Biochemist: The target is acyl carrier protein: MRHEWGQQPVIPVAGSRRKHGPADFTFAWRCTVDVYERVKRIIVDQLGVDEAKVTPEARFRQDLEADSLDLVELIMAFEEEFGGEISDEDAQKITSVGEAVNYLQSHMKE

The starting design is a 90-residue minibinder: MSSREELFKIFLKAIRRMVDRYFGKYDDGPDLLRRFEEIARRAPNPDVFLFRFMRLIERELKRQGGKPPPDMREMMKIFYRHYEKIWRAR

Backbone model:
């Protein structure tokens, strides 16, 4: 479907005062939060873990119980979501959720 | 001849069957076989083997417009286990 994307709901309830800060400051903050939320969604979907366990400090193997196949599939899912390529050397360095977010923020294409 | 070498030969035959089954219809099937075998020979550890091997499968399936085989996850578990056994025996 769909041709009606321009009318997506806005959440004006934050209008207790004003929308989030200036456009340049809000953009940088939203980009960081957006990457973390997208990474968390992928992890929850792929591993079936409790969302509350997916913290920046969580380690894929030790805390989220991912095996080696799970990790490869996660890396490839990150590549597909963010449009980049992760080398095997870099993939070996990505051992926690926070490391994944930091890597993807640094190498993500707009 | 060592049992590690015999296990590795058996593993290479399994790789060949996988390539013939999923990629043997295409002109570059023999080149793909060499690339898969090179990953098995050169990977520094089982996790890098798995990453490179699965990445090559996904890229070639995407390039050819194919779908992942329905048994790919189970097949990769078996290949990982075999490679790990060979790697530990070195």
């Amino acid at each position: 479907m769909r041709h009606e994307w321009g009318q997506q709901p806005v959440i004006p309830v934050a209008g207790s005062r004003r929308k989030h800060g200036p456009a340049d400051f809000t953009f940088a903050w939203r980009c960081t939060v957006d990457v973390y939320e997208r990474v968390k969604r992928i992890i929850v979907d792929q591993l079936g873990v409790d969302e509350a366990k997916v913290t920046p400090e969580a380690r894929f193997r030790q805390d989220l119980e991912a095996d080696s196949l799970d990790l490869v599939e996660l890396i490839m899912a990150f590549e597909e979501e963010f449009g980049g390529e992760i080398s095997d050397e870099d993939a070996q360095k990505i051992t926690s959720v926070g490391e994944a977010v930091n890597y993807l923020q640094s190498h993500m294409k707009e | 001849m060592s049992s590690r070498e015999e296990l590795f030969k058996i593993f290479l035959k399994a790789i060949r069957r996988m390539v013939d089954r999923y990629f043997g219809k295409y002109d570059d099937g023999p080149d793909l076989l060499r690339r898969f075998e090179e990953i098995a020979r050169r990977a520094p550890n089982p996790d890098v083997f798995l990453f490179r091997f699965m990445r090559l499968i996904e890229r070639e399936l995407k390039r050819q417009g194919g779908k992942p085989p329905p048994d790919m996850r189970e097949m990769m578990k078996i290949f990982y286990r075999h490679y790990e056994k060979i790697w530990r025996a070195r």

All structures and outcomes here are computed rather than measured.

What does R73V do to the binder?

Structural biologist: R73, on helix 4, lies against target L69 and forms salt bridges with D70 and E73. The variant ranks worse, so the start remains the baseline. No reliable binding arrangement emerges, which leaves the cause uncertain.

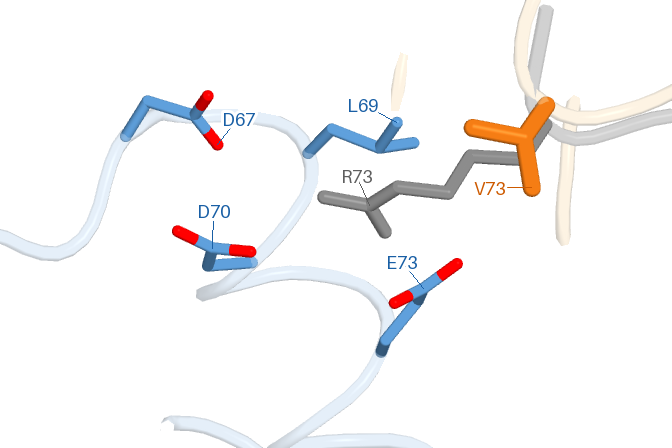
R73V near target D67, L69, D70 and E73, with the old side chain gray, the new one orange and target residues blue. Only one of the repeated predictions is pictured each time, with dashes for its possible hydrogen bonds; the text follows the consensus of the predictions, so the two can differ.

Biochemist: What about E58H?

Structural biologist: E58, on binder helix 3, rests against target M76. Predicted binding is stronger, and this becomes the baseline. Histidine keeps that contact, while binder K62 gains a salt bridge to target E80. Removing a negative charge near an acidic surface probably helps.

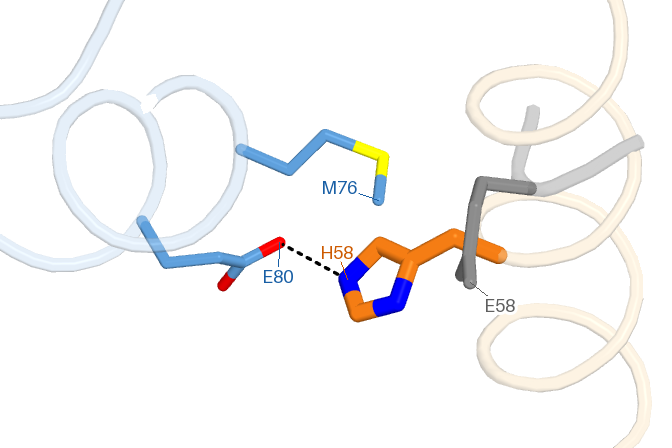
E58H beside target M76 and E80.

Biochemist: And Y80K, on helix 4?

Structural biologist: The tyrosine packs against target S68 and hydrogen-bonds to it. Predicted affinity falls, so Y80 stays. Lysine still meets S68 but loses the hydrogen bond, while binder R55 gains a salt bridge to target E85. A flexible, charged side chain may suit this spot poorly.

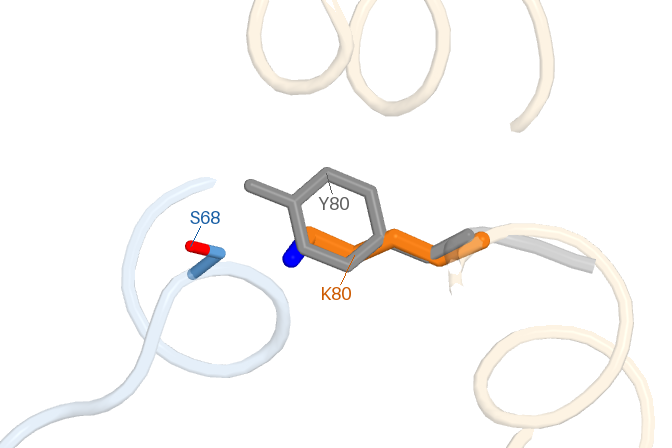
Y80K beside target S68.

Biochemist: How does R55K/K77R fare?

Structural biologist: R55, on helix 3, pairs with target E79 and hydrogen-bonds to the I86 backbone; K77, on helix 4, touches target L69. The variant ranks better, and both edits join the baseline. Those contacts persist, and K55 adds packing against target M76. The fit may improve with charge preserved, though neither edit can be credited alone.

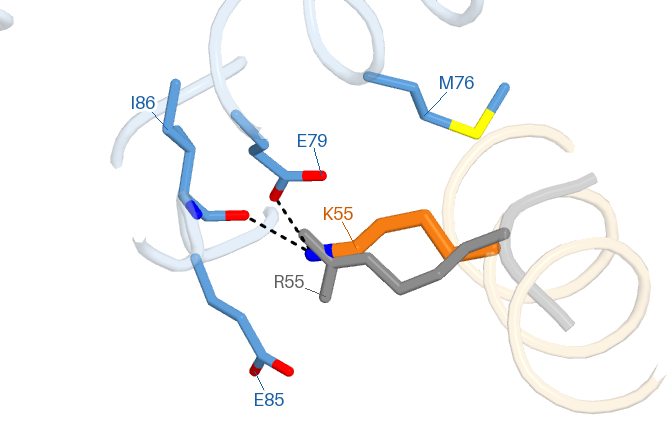
R55K among target M76, E79, E85 and I86.

Biochemist: What happens with F51S?

Structural biologist: F51, on helix 3, nestles among target V72, I75, S87, D88 and A91. Predicted binding is far weaker, and the edit is dropped. Serine only grazes V72 and D88, probably being too small and polar to cover this partly hydrophobic patch.

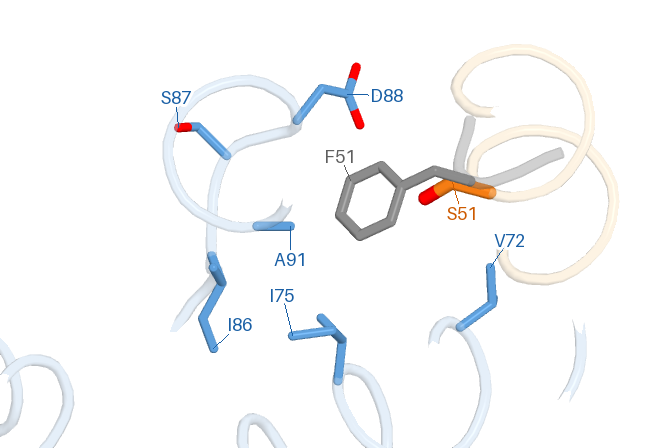
F51S with target V72, I75, I86, S87, D88 and A91.

Biochemist: And F51Y?

Structural biologist: It replaces the same ring on the patch around target V72 and I75. The ranking is about unchanged, so F51 stays. Tyrosine retains most of the packing and hydrogen-bonds to target E79 and the I86 backbone. Those bonds may only repay the cost of taking its hydroxyl out of water.

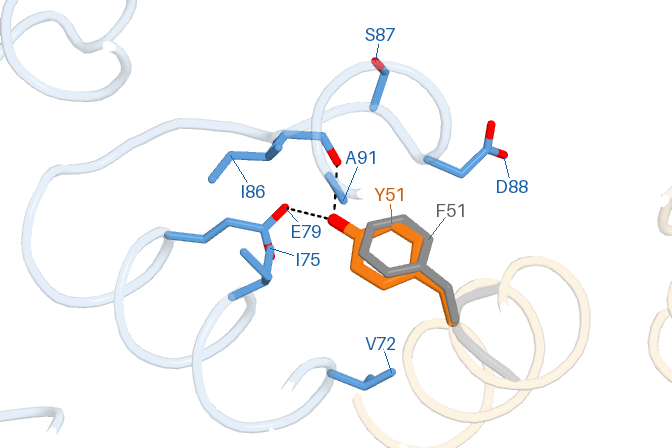
F51Y with target V72, I75, E79, I86, D88 and A91.

Biochemist: What about R52Q/K55E?

Structural biologist: R52, also on helix 3, forms a salt bridge with target D88, while K55 engages target M76, E79 and I86. The pair is predicted to be very damaging and is discarded. The binder cannot be placed reliably. Removing two positive charges and adding a negative one plausibly works against these target acids.

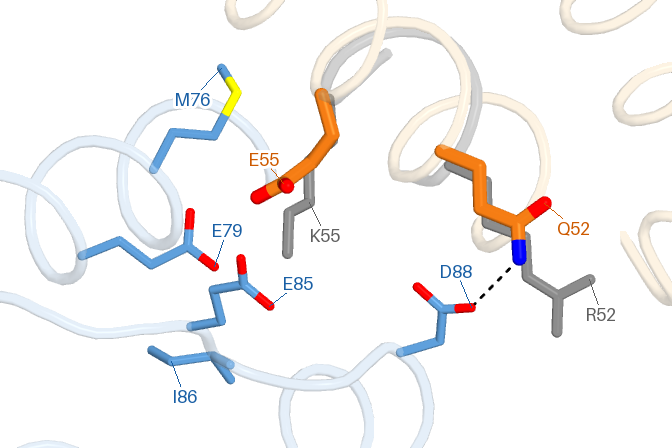
R52Q/K55E near target M76, E79, E85, I86 and D88.

Biochemist: How does Y80L compare?

Structural biologist: Y80 supplies packing and a hydrogen bond at target S68. Leucine is predicted to be tolerated, without displacing the baseline. It just brushes target S68 and L69, and binder D47 loses its hydrogen bond to S68. The binder's own M76 now meets target L69, which may compensate.

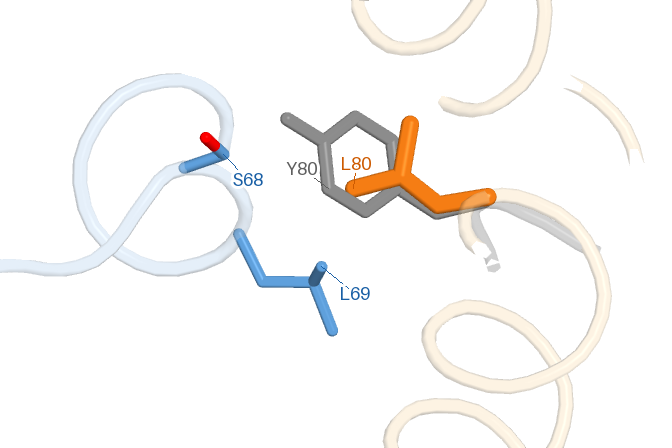
Y80L beside target S68 and L69.

Biochemist: What does R73A do?

Structural biologist: It removes the arginine that reaches target L69, D70 and E73. Predicted affinity holds about level, and the baseline stands. Alanine scarcely reaches L69, but binder R77 picks up D70, and binder N45 and V48 engage target Q92. R73's salt bridges therefore seem replaceable, and their loss alone cannot explain the valine result.

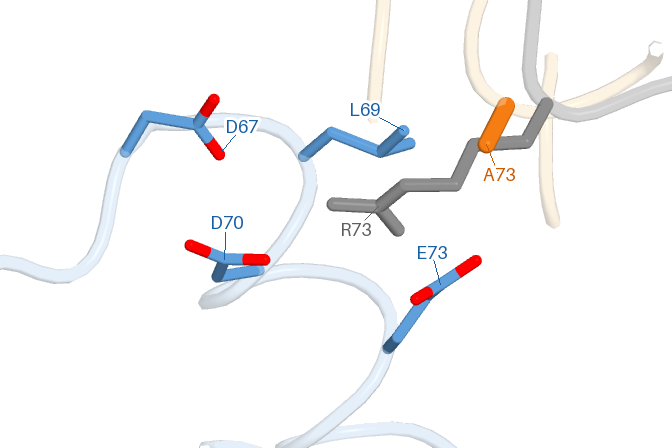
R73A near target D67, L69, D70 and E73.

Biochemist: And K55R/R73K?

Structural biologist: K55 contacts target M76, E79 and I86; R73 contacts target L69, D70 and E73. This ranks worse and is set aside. R55 loses the M76 packing and K73 keeps only L69, although contacts with target Q92 appear elsewhere. Since alanine is tolerated at 73, the reversal at 55 may matter, but it is not isolated.

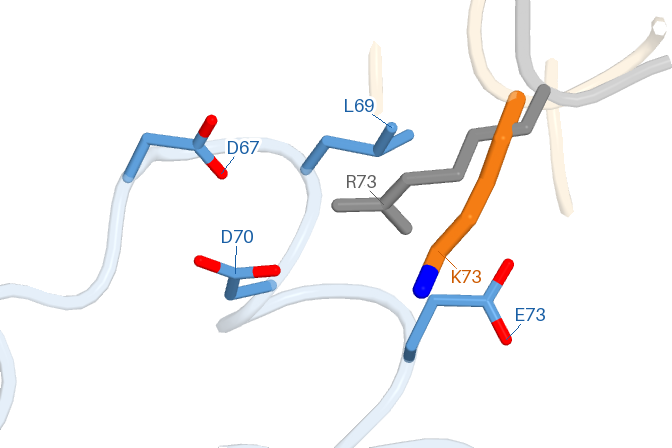
R73K near target D67, L69, D70 and E73.

Biochemist: What comes of R52E/K55R?

Structural biologist: R52 pairs with target D88, and K55 with target E79 alongside M76 and I86. Predicted affinity falls sharply, so neither edit is kept. There is no dependable model of the complex, but repulsion between E52 and D88 is a reasonable guess, with K55R possibly contributing.

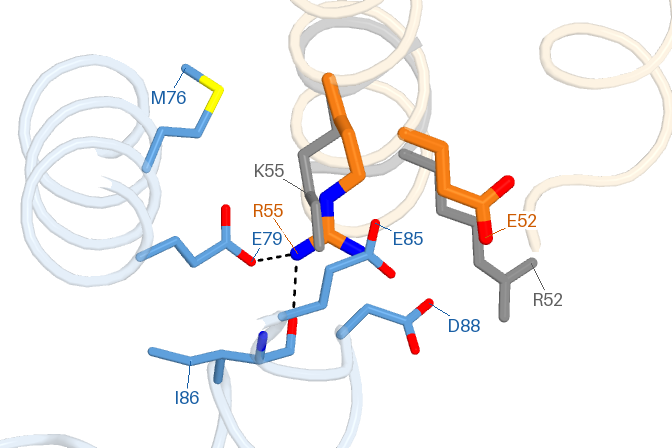
R52E/K55R near target M76, E79, E85, I86 and D88.

Biochemist: How about F51W/Y80V?

Structural biologist: F51 covers the patch around target V72 and I75, and Y80 sits on target S68. The variant ranks far worse and is dropped. Tryptophan extends to target M76, E79 and I86 and hydrogen-bonds to D88. Valine makes no lasting contact, and binder D47 loses its bond to S68. Either crowding at 51 or lost support at 80 could be responsible.

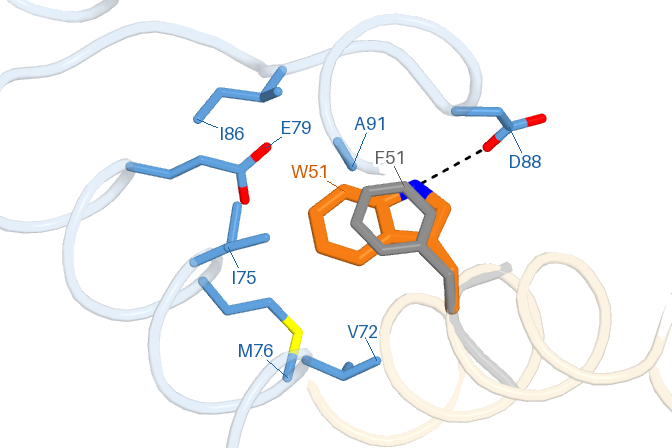
F51W among target V72, I75, M76, E79, I86, D88 and A91.

Biochemist: And M54H?

Structural biologist: M54, on helix 3, spans target L69, V72, E73 and M76. Predicted binding is weaker, so methionine remains. Histidine gains a hydrogen bond to E73 but loses target M76. A rigid, polar ring probably follows this mostly hydrophobic surface less well.

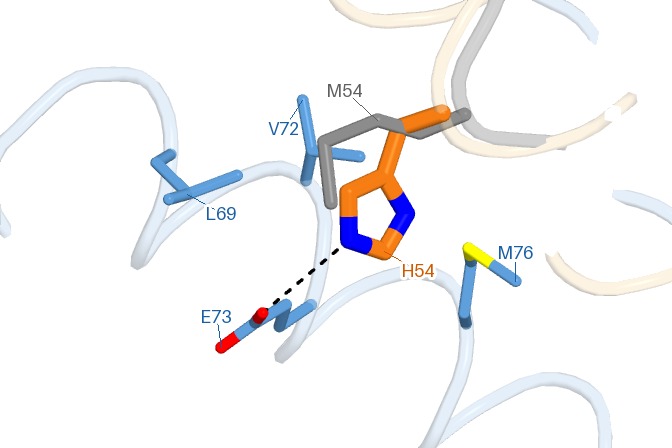
M54H against target L69, V72, E73 and M76.

Biochemist: What does Y80H give?

Structural biologist: Again the starting point is tyrosine, packed against and hydrogen-bonded to target S68. The edit is predicted to be advantageous and enters the baseline. Histidine touches S68 only lightly, while binder N45 and V48 engage target Q92, R77 pairs with target D70, and M54 loses target E73. The binder may settle more favorably, but the same gains accompany R73A without benefit, so the contacts do not fully explain it.

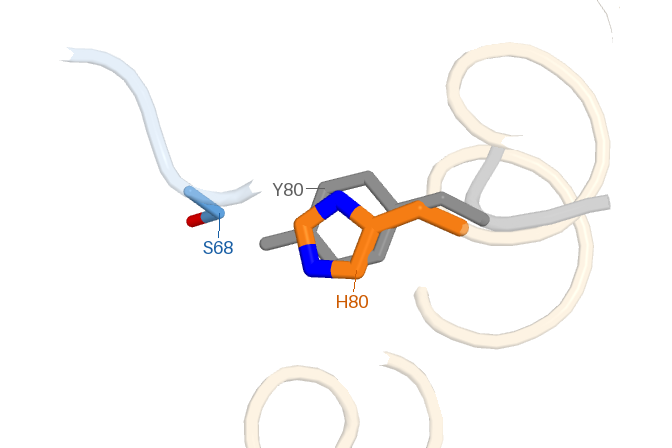
Y80H beside target S68.

Biochemist: What about L50F?

Structural biologist: L50, on helix 3, fits against target S68, L69 and V72. Predicted binding is much weaker, and leucine stays. No convincing bound arrangement is found; the larger ring may not fit the available space.

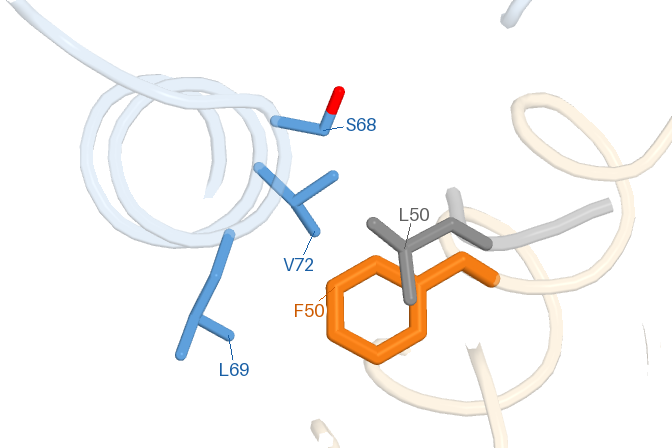
L50F against target S68, L69 and V72.

Biochemist: And I10R/F51L?

Structural biologist: I10, on helix 1, has no stable target contact, while F51 touches target V72, I75, S87, D88 and A91. Predicted affinity rises, and both edits are carried forward. L51 keeps V72 and I75, binder R52 adds packing against D88, and R10 stays clear of the target. Leucine may suffice for the hydrophobic patch, and extra positive charge may suit the acidic target, but their effects cannot be separated.

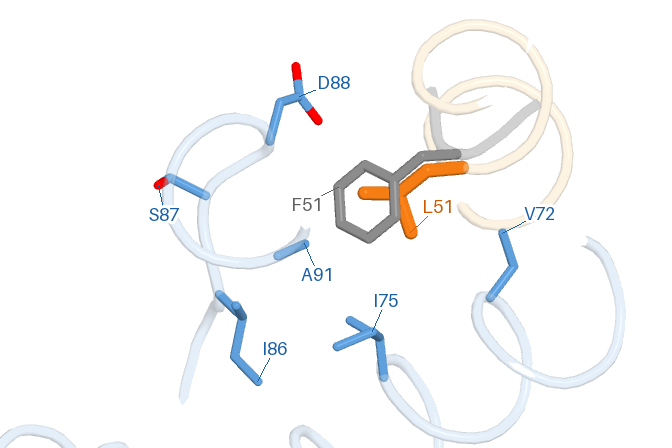
F51L with target V72, I75, I86, S87, D88 and A91.

Biochemist: How does M54G/R90Q fare?

Structural biologist: M54 lies across target L69, V72, E73 and M76; R90, at the binder's end, has no consistent contact. The variant ranks worse, leaving the baseline unchanged. Glycine only skims target M76, Q90 remains unengaged, and binder R77 loses target D70. Lost packing and glycine's tendency to loosen helices are likely causes, though R90Q also removes a charge.

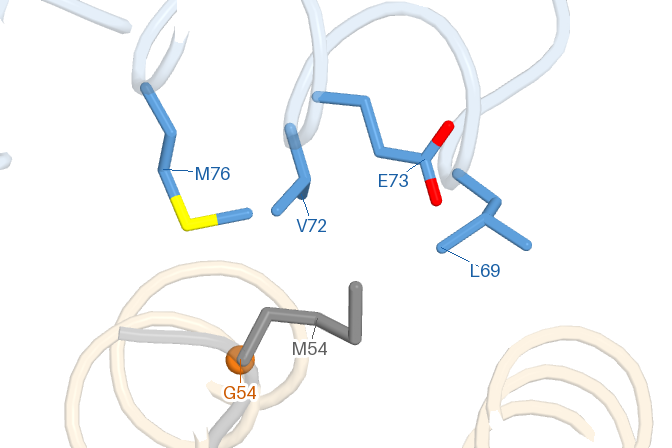
M54G against target L69, V72, E73 and M76.

Biochemist: What happens with P30E/R59E?

Structural biologist: Neither P30, on helix 2, nor R59, on helix 3, holds a target contact in this baseline. Together the edits are predicted to be damaging and are not kept. Neither glutamate engages the target, and binder M54 loses target M76. Direct contacts explain little, but added negative charge may repel the target from a distance.

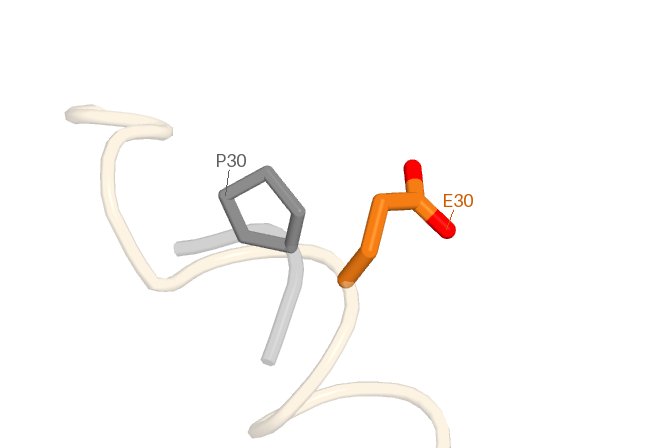
P30E, with no target residue near enough to be drawn.

Biochemist: And H80S?

Structural biologist: H80 rests against target S68 in this baseline. Predicted affinity falls steeply, so histidine stays. Serine has no persistent contact, and binder R77 loses its salt bridge to target D70, although binder M76 reaches target L69. Serine is probably too short to support this edge of the interface.

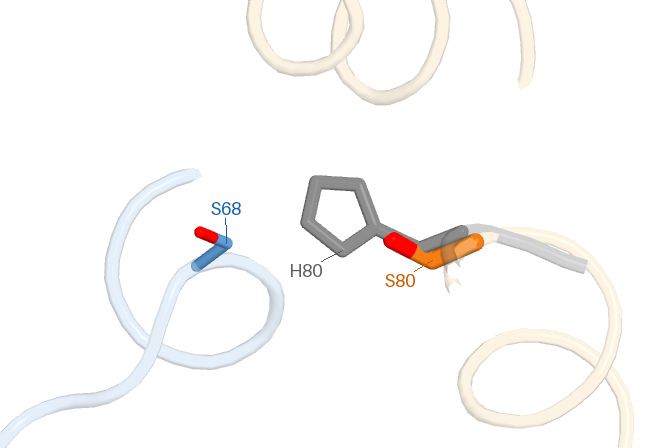
H80S beside target S68.

Biochemist: Which design ranks best overall?

Structural biologist: The one carrying I10R/F51L/R55K/E58H/K77R/Y80H. It ranks far better than the start, and its interface is predicted with confidence.

Its sequence is: MSSREELFKRFLKAIRRMVDRYFGKYDDGPDLLRRFEEIARRAPNPDVFLLRFMKLIHRELKRQGGKPPPDMREMMRIFHRHYEKIWRAR

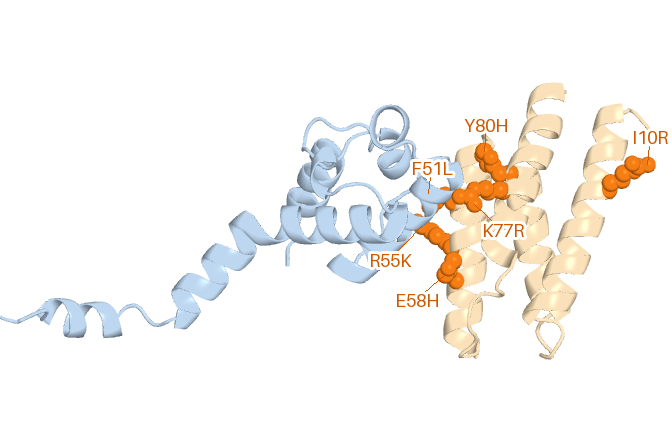
The final complex, with the target pale blue, the binder pale orange and side chains that differ from the start as orange spheres.

Biochemist: What does this target want from a binder?

Structural biologist: The predictions favor a hydrophobic center bordered by positive charge. On helix 3, L50, L51 and M54 cover target L69, V72, I75 and M76, with H58 alongside. Position 50 favors leucine over phenylalanine, and 54 favors methionine over histidine or glycine. Position 51 accepts leucine, phenylalanine or tyrosine, but not serine.

Around that center, binder R52, K55, K62 and R77 pair with target D88, E79, E80 and the D67 and D70 pair, respectively. R73 adds salt bridges, though alanine is tolerated there and valine is not. Binder D47 is an acid with a partner, target R61. Near target S68, position 80 does best with histidine, accepts tyrosine or leucine, and disfavors lysine and serine.

The predictions argue against trading basic residues for acids, stripping side chains from the hydrophobic center, or assuming that an extra hydrogen bond will improve the design.